The target is FliS, a chaperone of the bacterial flagellar secretion system. Its binding site spans several helices and nearby loops, mixing hydrophobic and polar side chains.

The FliS sequence: MQNNLAYNAYSQNQAGIESPQKLIEMLYEGILRFCARAKVAIRNEDIEQRVYFVKRTTAIFIELINTLDYEKGGEVAHYLSGLYTREIQLLSLANLENNEDRINEVINVTKGLLEAWREVHNNETVAQ

The starting 64-residue minibinder: MLDFDDPDDFEEILKKLRKNPGAQIPSLEVYAALIEAAIEVYKDDEEKSARLRRMLEDVKRAMQ

Predicted complex (target, then binder):
Amino acid sequence: MQNNLAYNAYSQNQAGIESPQKLIEMLYEGILRFCARAKVAIRNEDIEQRVYFVKRTTAIFIELINTLDYEKGGEVAHYLSGLYTREIQLLSLANLENNEDRINEVINVTKGLLEAWREVHNNETVAQ
Amino acid sequence: MLDFDDPDDFEEILKKLRKNPGAQIPSLEVYAALIEAAIEVYKDDEEKSARLRRMLEDVKRAMQ
Repeated sequence: MQNNLAYNAYSQNQAGIESPQKLIEMLYEGILRFCARAKVAIRNEDIEQRVYFVKRTTAIFIELINTLDYEKGGEVAHYLSGLYTREIQLLSLANLENNEDRINEVINVTKGLLEAWREVHNNETVAQ
Repeated sequence: MLDFDDPDDFEEILKKLRKNPGAQIPSLEVYAALIEAAIEVYKDDEEKSARLRRMLEDVKRAMQ
């Protein structure tokens, strides 16, 4: 059980992010940027940078899994958990195999999620 | 503005997510859109896409 008053006050004191909708968009965009950098690292034969960006990307997916609301989200929360878990497995394979095609699979899924996210929120930005 | 390249900002973004457990599925509309995106991604996986299509049907009925 969370304290709604403390939760709201804490959210209001946070700088830089004004809405949960923007937060999720930033996370999906971050995944895409880190994946792109991991692909560059593979092409440059830079093992240290490949491992670094794969690890950062994996951390985002882990946090997305750990913050799903299964009570409200029901079956779709379980679906997303499985989808994110598969992406983590693909990222592990990308490192193991030094294989950017595994990263391309992650990019394709994340682009689909980001596009769906933006599409739903695109018509809600009319300002007062 | 928070920058994913800055390790402190990255951790702050993750902390903000922890405070918003419902942020990923705020409505049935988002729910349906995410399933539709996943169907396209998994279109070559008959088992997964069939499961996703059944889920989408259920969500659309709930939206009525």

All structures here, and all gains, losses and neutral results, are computed rather than measured. Each variant is made from, and compared with, the best design so far, called the template. Residues belong to the binder unless marked as FliS.

What does Y31->R do in helix 2, where tyrosine touches FliS G73 and V76 and hydrogen-bonds to the former's backbone? The variant is predicted to bind far better and becomes the template. Arginine keeps the packing but bonds to the FliS K72 backbone, while E29 gains contact with FliS V120. A long, flexible hydrogen-bond donor may suit this target loop.

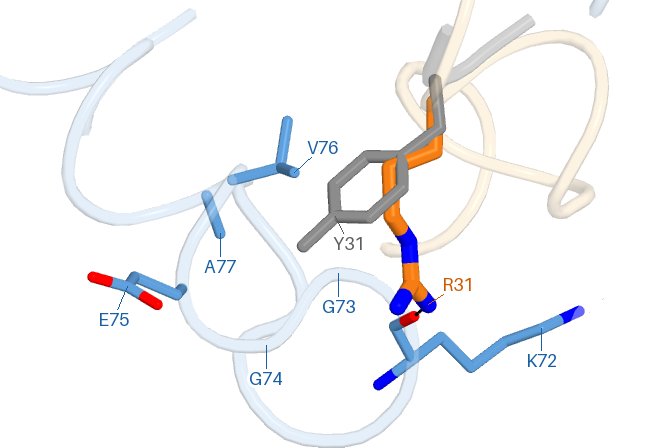
Y31->R, with the old side chain gray, the new one orange, and FliS residues including K72, G73 and V76 blue. These views use one predicted model apiece and draw its polar contacts as dashes; a bond that most other predictions lack is treated as absent in the text.

I13, in helix 1, rests against FliS M26 and L27. How does I13->P fare? The modelled interaction gets much weaker, and the binder cannot be placed reliably. Proline lacks a backbone amide hydrogen and probably disrupts the helix.

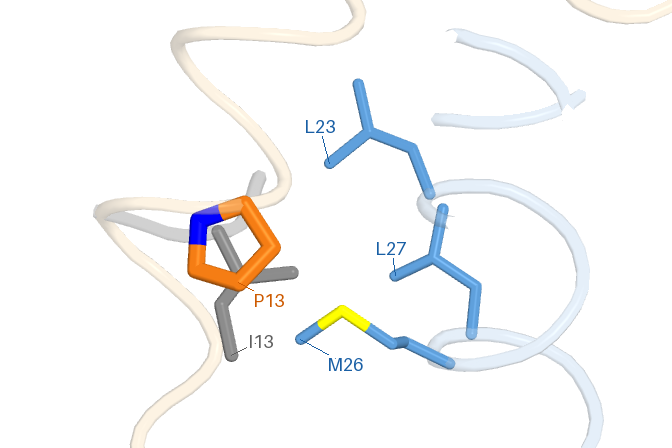
I13->P beside FliS L23, M26 and L27.

What follows from K16->I together with Q24->Y? In helix 1, K16 touches FliS G16, I17 and L23. Loop residue Q24 nestles against FliS I24, L64 and L68, hydrogen-bonding to FliS T67, Y84 and the L64 backbone. The predicted effect is strongly negative, with no dependable binding arrangement. Losing glutamine's bonds is a plausible cause, though neither mutation is isolated.

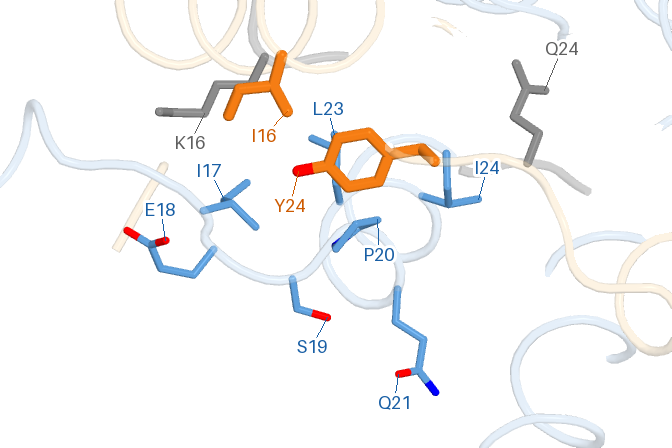
Q24->Y and K16->I laid onto the template's pose, near FliS I17, P20, L23 and I24.

And Q24->G alone, at that same hydrogen-bonding position? This variant is predicted to bind far worse, and its placement is uncertain. Glycine has no side chain to supply those bonds and may also loosen the loop.

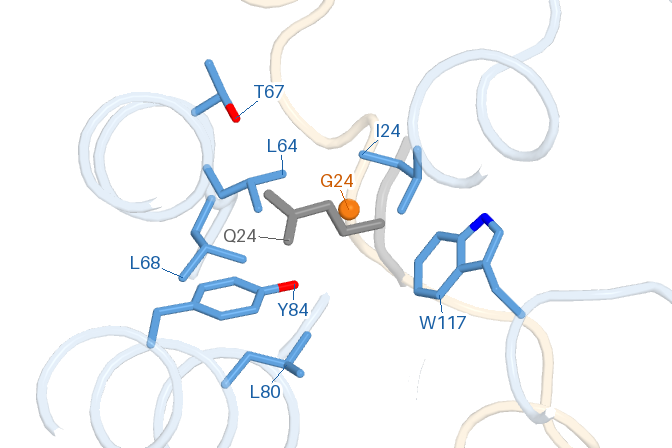
Q24->G among FliS I24, L64, T67, L68 and Y84.

E29, in helix 2, meets FliS V120. What comes of E29->Y? The modelled interaction weakens sharply. Tyrosine only grazes that valine, and Y42 loses FliS R86, although A33 gains FliS A116. The ring may shift the helix, but these small changes hardly explain so large a drop.

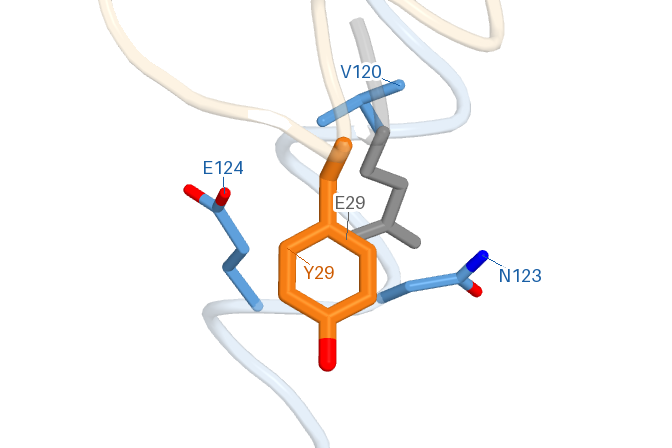
E29->Y near FliS V120, N123 and E124.

How about I25->V, where the loop's isoleucine lies against FliS G73, V76, A77 and L80? The predicted effect is large and negative. Valine keeps the first two contacts but loses FliS A77 and L80, suggesting that it is too short for this hydrophobic patch.

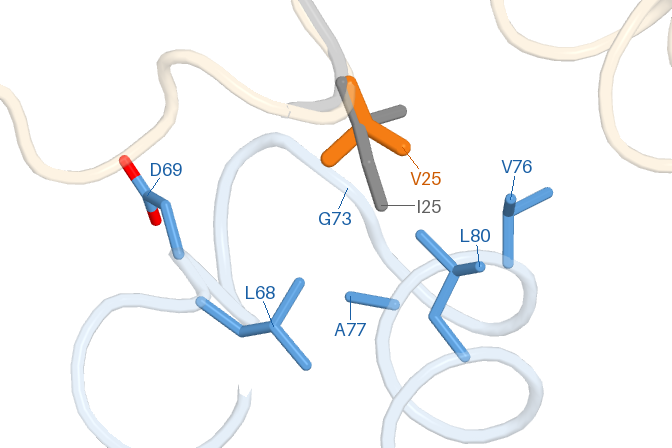
I25->V facing FliS G73, V76, A77 and L80.

What happens when Q24->H accompanies R51->E? Q24 makes the loop's hydrogen bonds described above, while R51 in helix 3 forms a salt bridge with FliS E75 and both touches and hydrogen-bonds to FliS Y79. Predicted binding is far worse, and no trustworthy complex emerges. Histidine may not reproduce glutamine's geometry, and glutamate may repel FliS E75; their contributions cannot be separated.

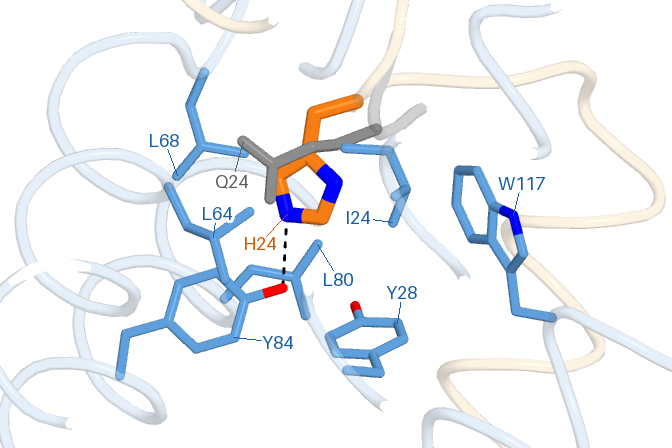
Q24->H among FliS I24, L64, L68 and Y84.

A38, in helix 2, has no consistent contact with the target. What does A38->G bring? The modelled interaction gets much stronger, making this the template. The glycine backbone hydrogen-bonds to FliS Y79, which R51 releases. Elsewhere, R18 reaches FliS T67, R31 bonds to the FliS G73 backbone, and A33 meets FliS A116. Removing the methyl group probably lets the tyrosine approach the helix.

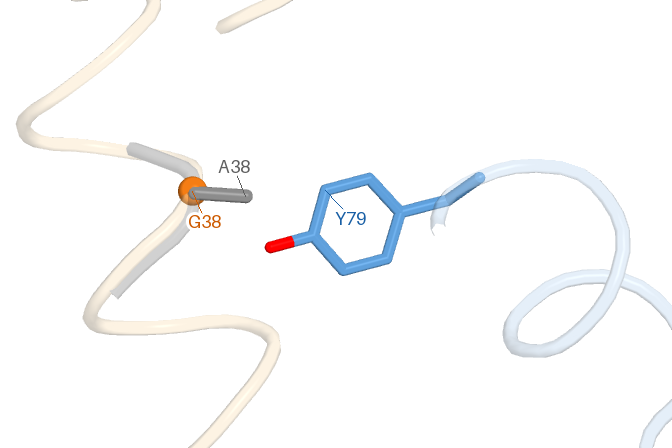
A38->G beside FliS Y79.

What is the effect of two loop mutations, F4->L and I25->L? F4 touches FliS M26, L27, G30, F34 and I60, with a backbone bond to FliS R56; I25 now touches FliS L68, V76, A77 and L80. The pair is predicted to bind better, and both mutations are carried forward. L4 retains only FliS L27, G30 and F34, while L25 keeps isoleucine's partners. Among other shifts, D5 gains a salt bridge with FliS R33, and L34 trades FliS L80 for L113. The leucines may let their neighbours settle better, but neither can be credited alone.

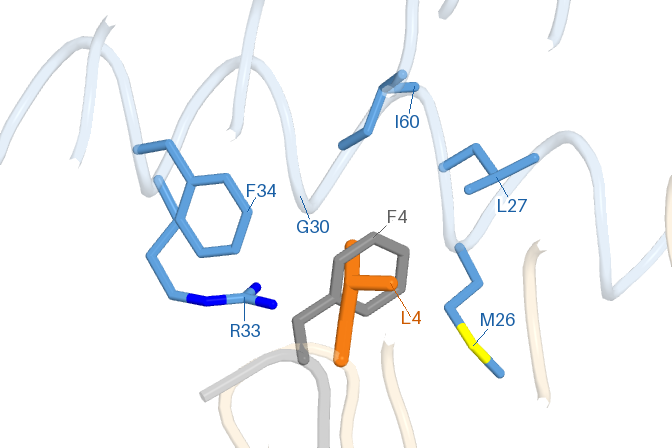
F4->L near FliS L27, G30, R33 and F34.

L14, in helix 1, leans on FliS E63. How does L14->F compare? Predicted binding is about the same, so the template stays. The ring adds FliS L27, A59 and I60, but L17 loses FliS L23, L27 and E63. The gain seems to come at a neighbour's expense.

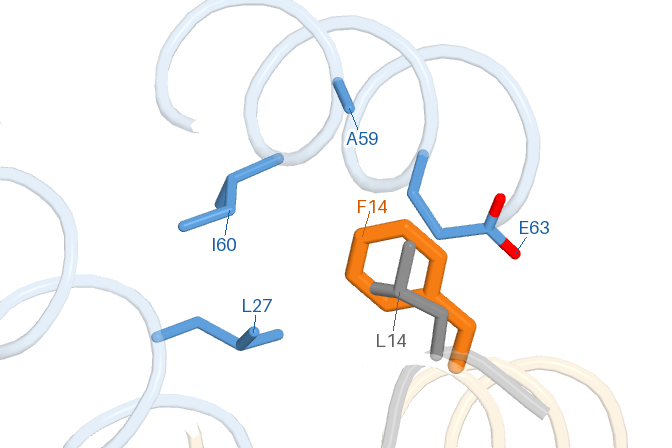
L14->F with FliS L27, A59, I60 and E63.

What about L52->K in helix 3, where leucine sits against FliS Y79? The variant is predicted to bind worse. Lysine still touches the ring, but contacts rearrange elsewhere, with P26 losing FliS W117 and Y42 losing FliS L83. A charged side chain is probably a poorer packing partner here.

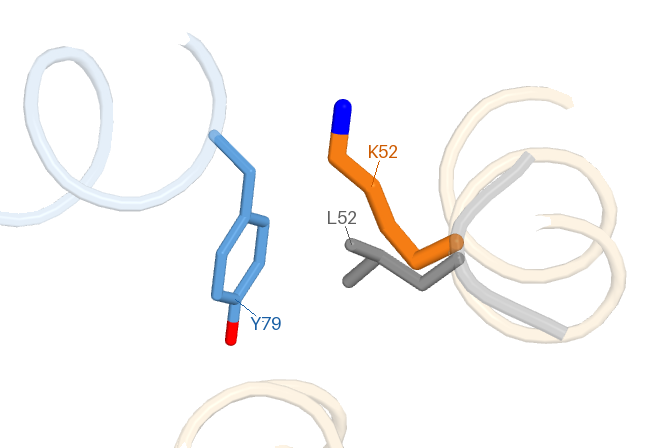
L52->K next to FliS Y79.

Loop residue P21 shares a backbone hydrogen bond with FliS D69. What results from P21->Y? The predicted effect is neutral, and proline stays. Tyrosine contacts FliS T67, L68 and D69 and bonds to that leucine's backbone. However, A23 loses FliS P20 and I24, and P26 loses FliS W117, perhaps cancelling the gains.

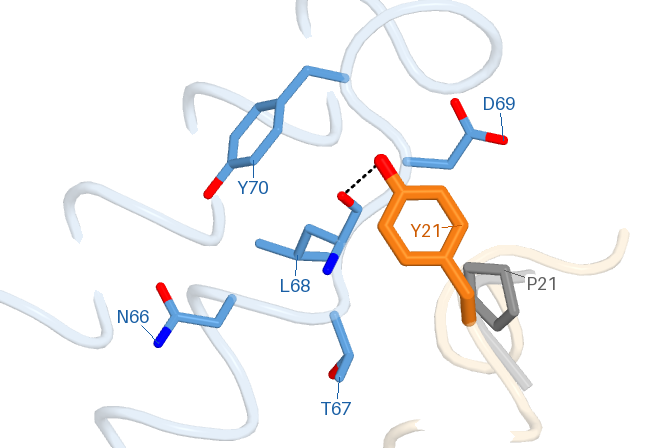
P21->Y alongside FliS T67, L68 and D69.

What does M1->S do at the chain's tip, where methionine just brushes FliS E18? The modelled interaction hardly changes, leaving the template in place. Serine finds no lasting partner, suggesting that this position contributes little.

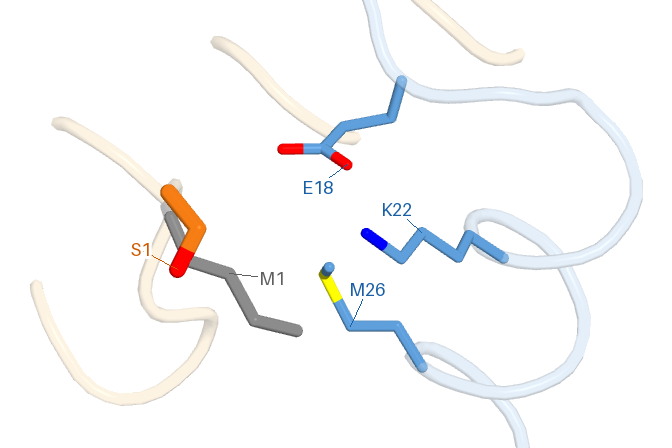
M1->S near FliS E18, K22 and M26.

L4 contacts FliS L27, G30 and F34, while V30 in helix 2 contacts FliS W117 and V120. How do L4->I and V30->M fare together? Predicted binding is similar, and neither is kept. Both replacements preserve those partners, so these positions appear to tolerate some variety in hydrophobic shape.

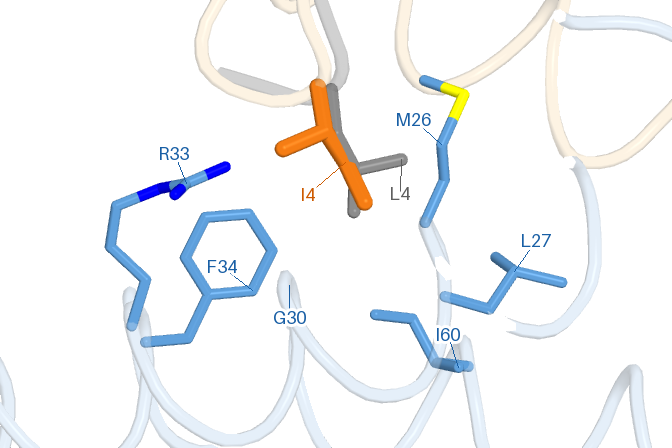
L4->I facing FliS L27, G30 and F34.

What comes of I13->F with K16->L, where isoleucine touches FliS M26 and L27 and lysine now touches FliS L23? The predicted effect is negligible, so the template stands. F13 adds FliS I17 and L23, and L16 keeps lysine's contact. Meanwhile, L4 loses FliS G30 and P21 loses its bond to FliS D69, possibly offsetting the extra packing.

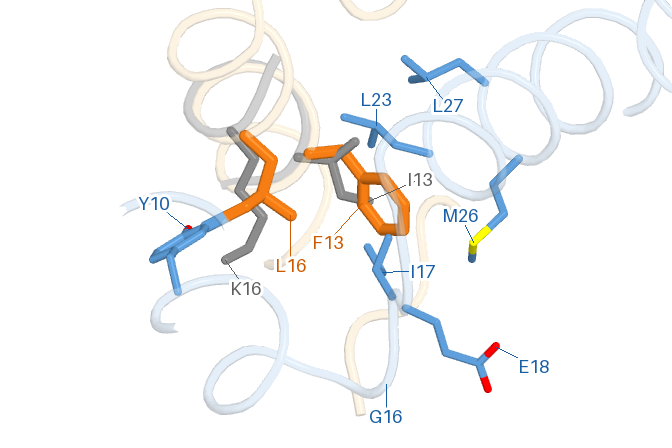
I13->F and K16->L near FliS I17, L23, M26 and L27.

A33, in helix 2, lies against FliS A116. What follows from A33->S? The modelled interaction stays about as strong, and alanine remains. Serine adds a hydrogen bond to its partner's backbone, but K16 loses FliS L23 and L34 loses FliS L113. The bond may only repay the cost of removing a hydroxyl from water.

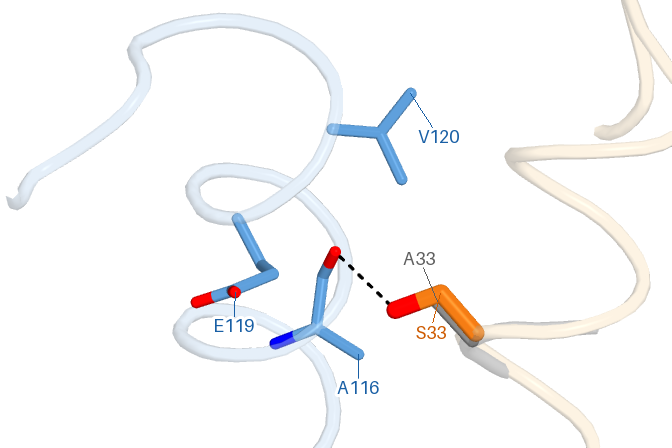
A33->S beside FliS A116, E119 and V120.

How does K16->L fare alone, replacing the lysine against FliS L23? It is predicted to bind about equally well and is not adopted. Leucine touches FliS Q12 and L23, and L2 gains a backbone bond with FliS A15, while I13 loses FliS L27. The positive charge at position 16 appears dispensable.

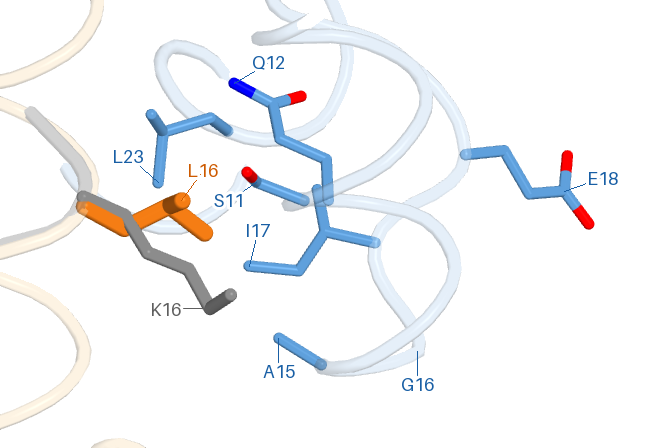
K16->L near FliS Q12, A15 and L23.

The best design overall carries F4->L, I25->L, Y31->R and A38->G, and is predicted to bind far better than the start, with a confidently modelled interface.

Its sequence: MLDLDDPDDFEEILKKLRKNPGAQLPSLEVRAALIEAGIEVYKDDEEKSARLRRMLEDVKRAMQ

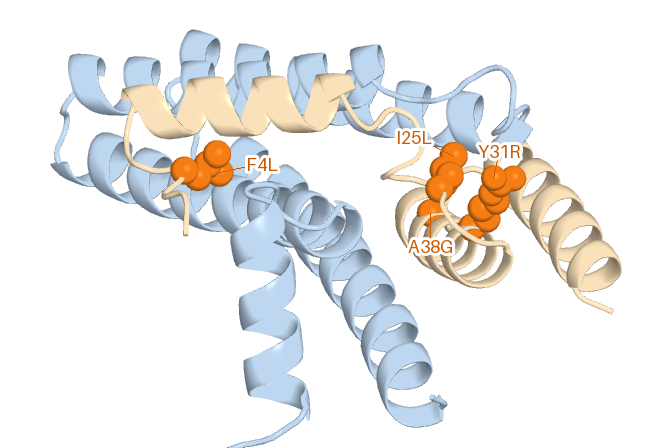
The whole final complex, with FliS pale blue, the binder pale orange, and side chains that differ from the start as orange spheres.

Against FliS, the predictions favor broad hydrophobic packing with well-placed polar anchors. L4, F10, I13 and L17 cover the surface around FliS L27, F34 and I60, flanked by salt bridges from acidic D5 and basic R18. The following loop does best with glutamine at 24 for hydrogen bonding and a hydrophobic residue at 25 long enough to reach FliS A77 and L80. In helix 2, the predictions favor a hydrophobic residue at 30, arginine at 31 and glycine at 38, leaving room for FliS Y79, against which nonpolar I35, L52 and M55 rest.

They disfavor proline at 13, glycine at 24, valine at 25, tyrosine at 29 and lysine at 52. Aromatic residues at 24 and glutamate at 51 are suspect, though seen only in paired mutations. Larger rings at 13, 14 or 21 add local contacts while others disappear, with no predicted net benefit.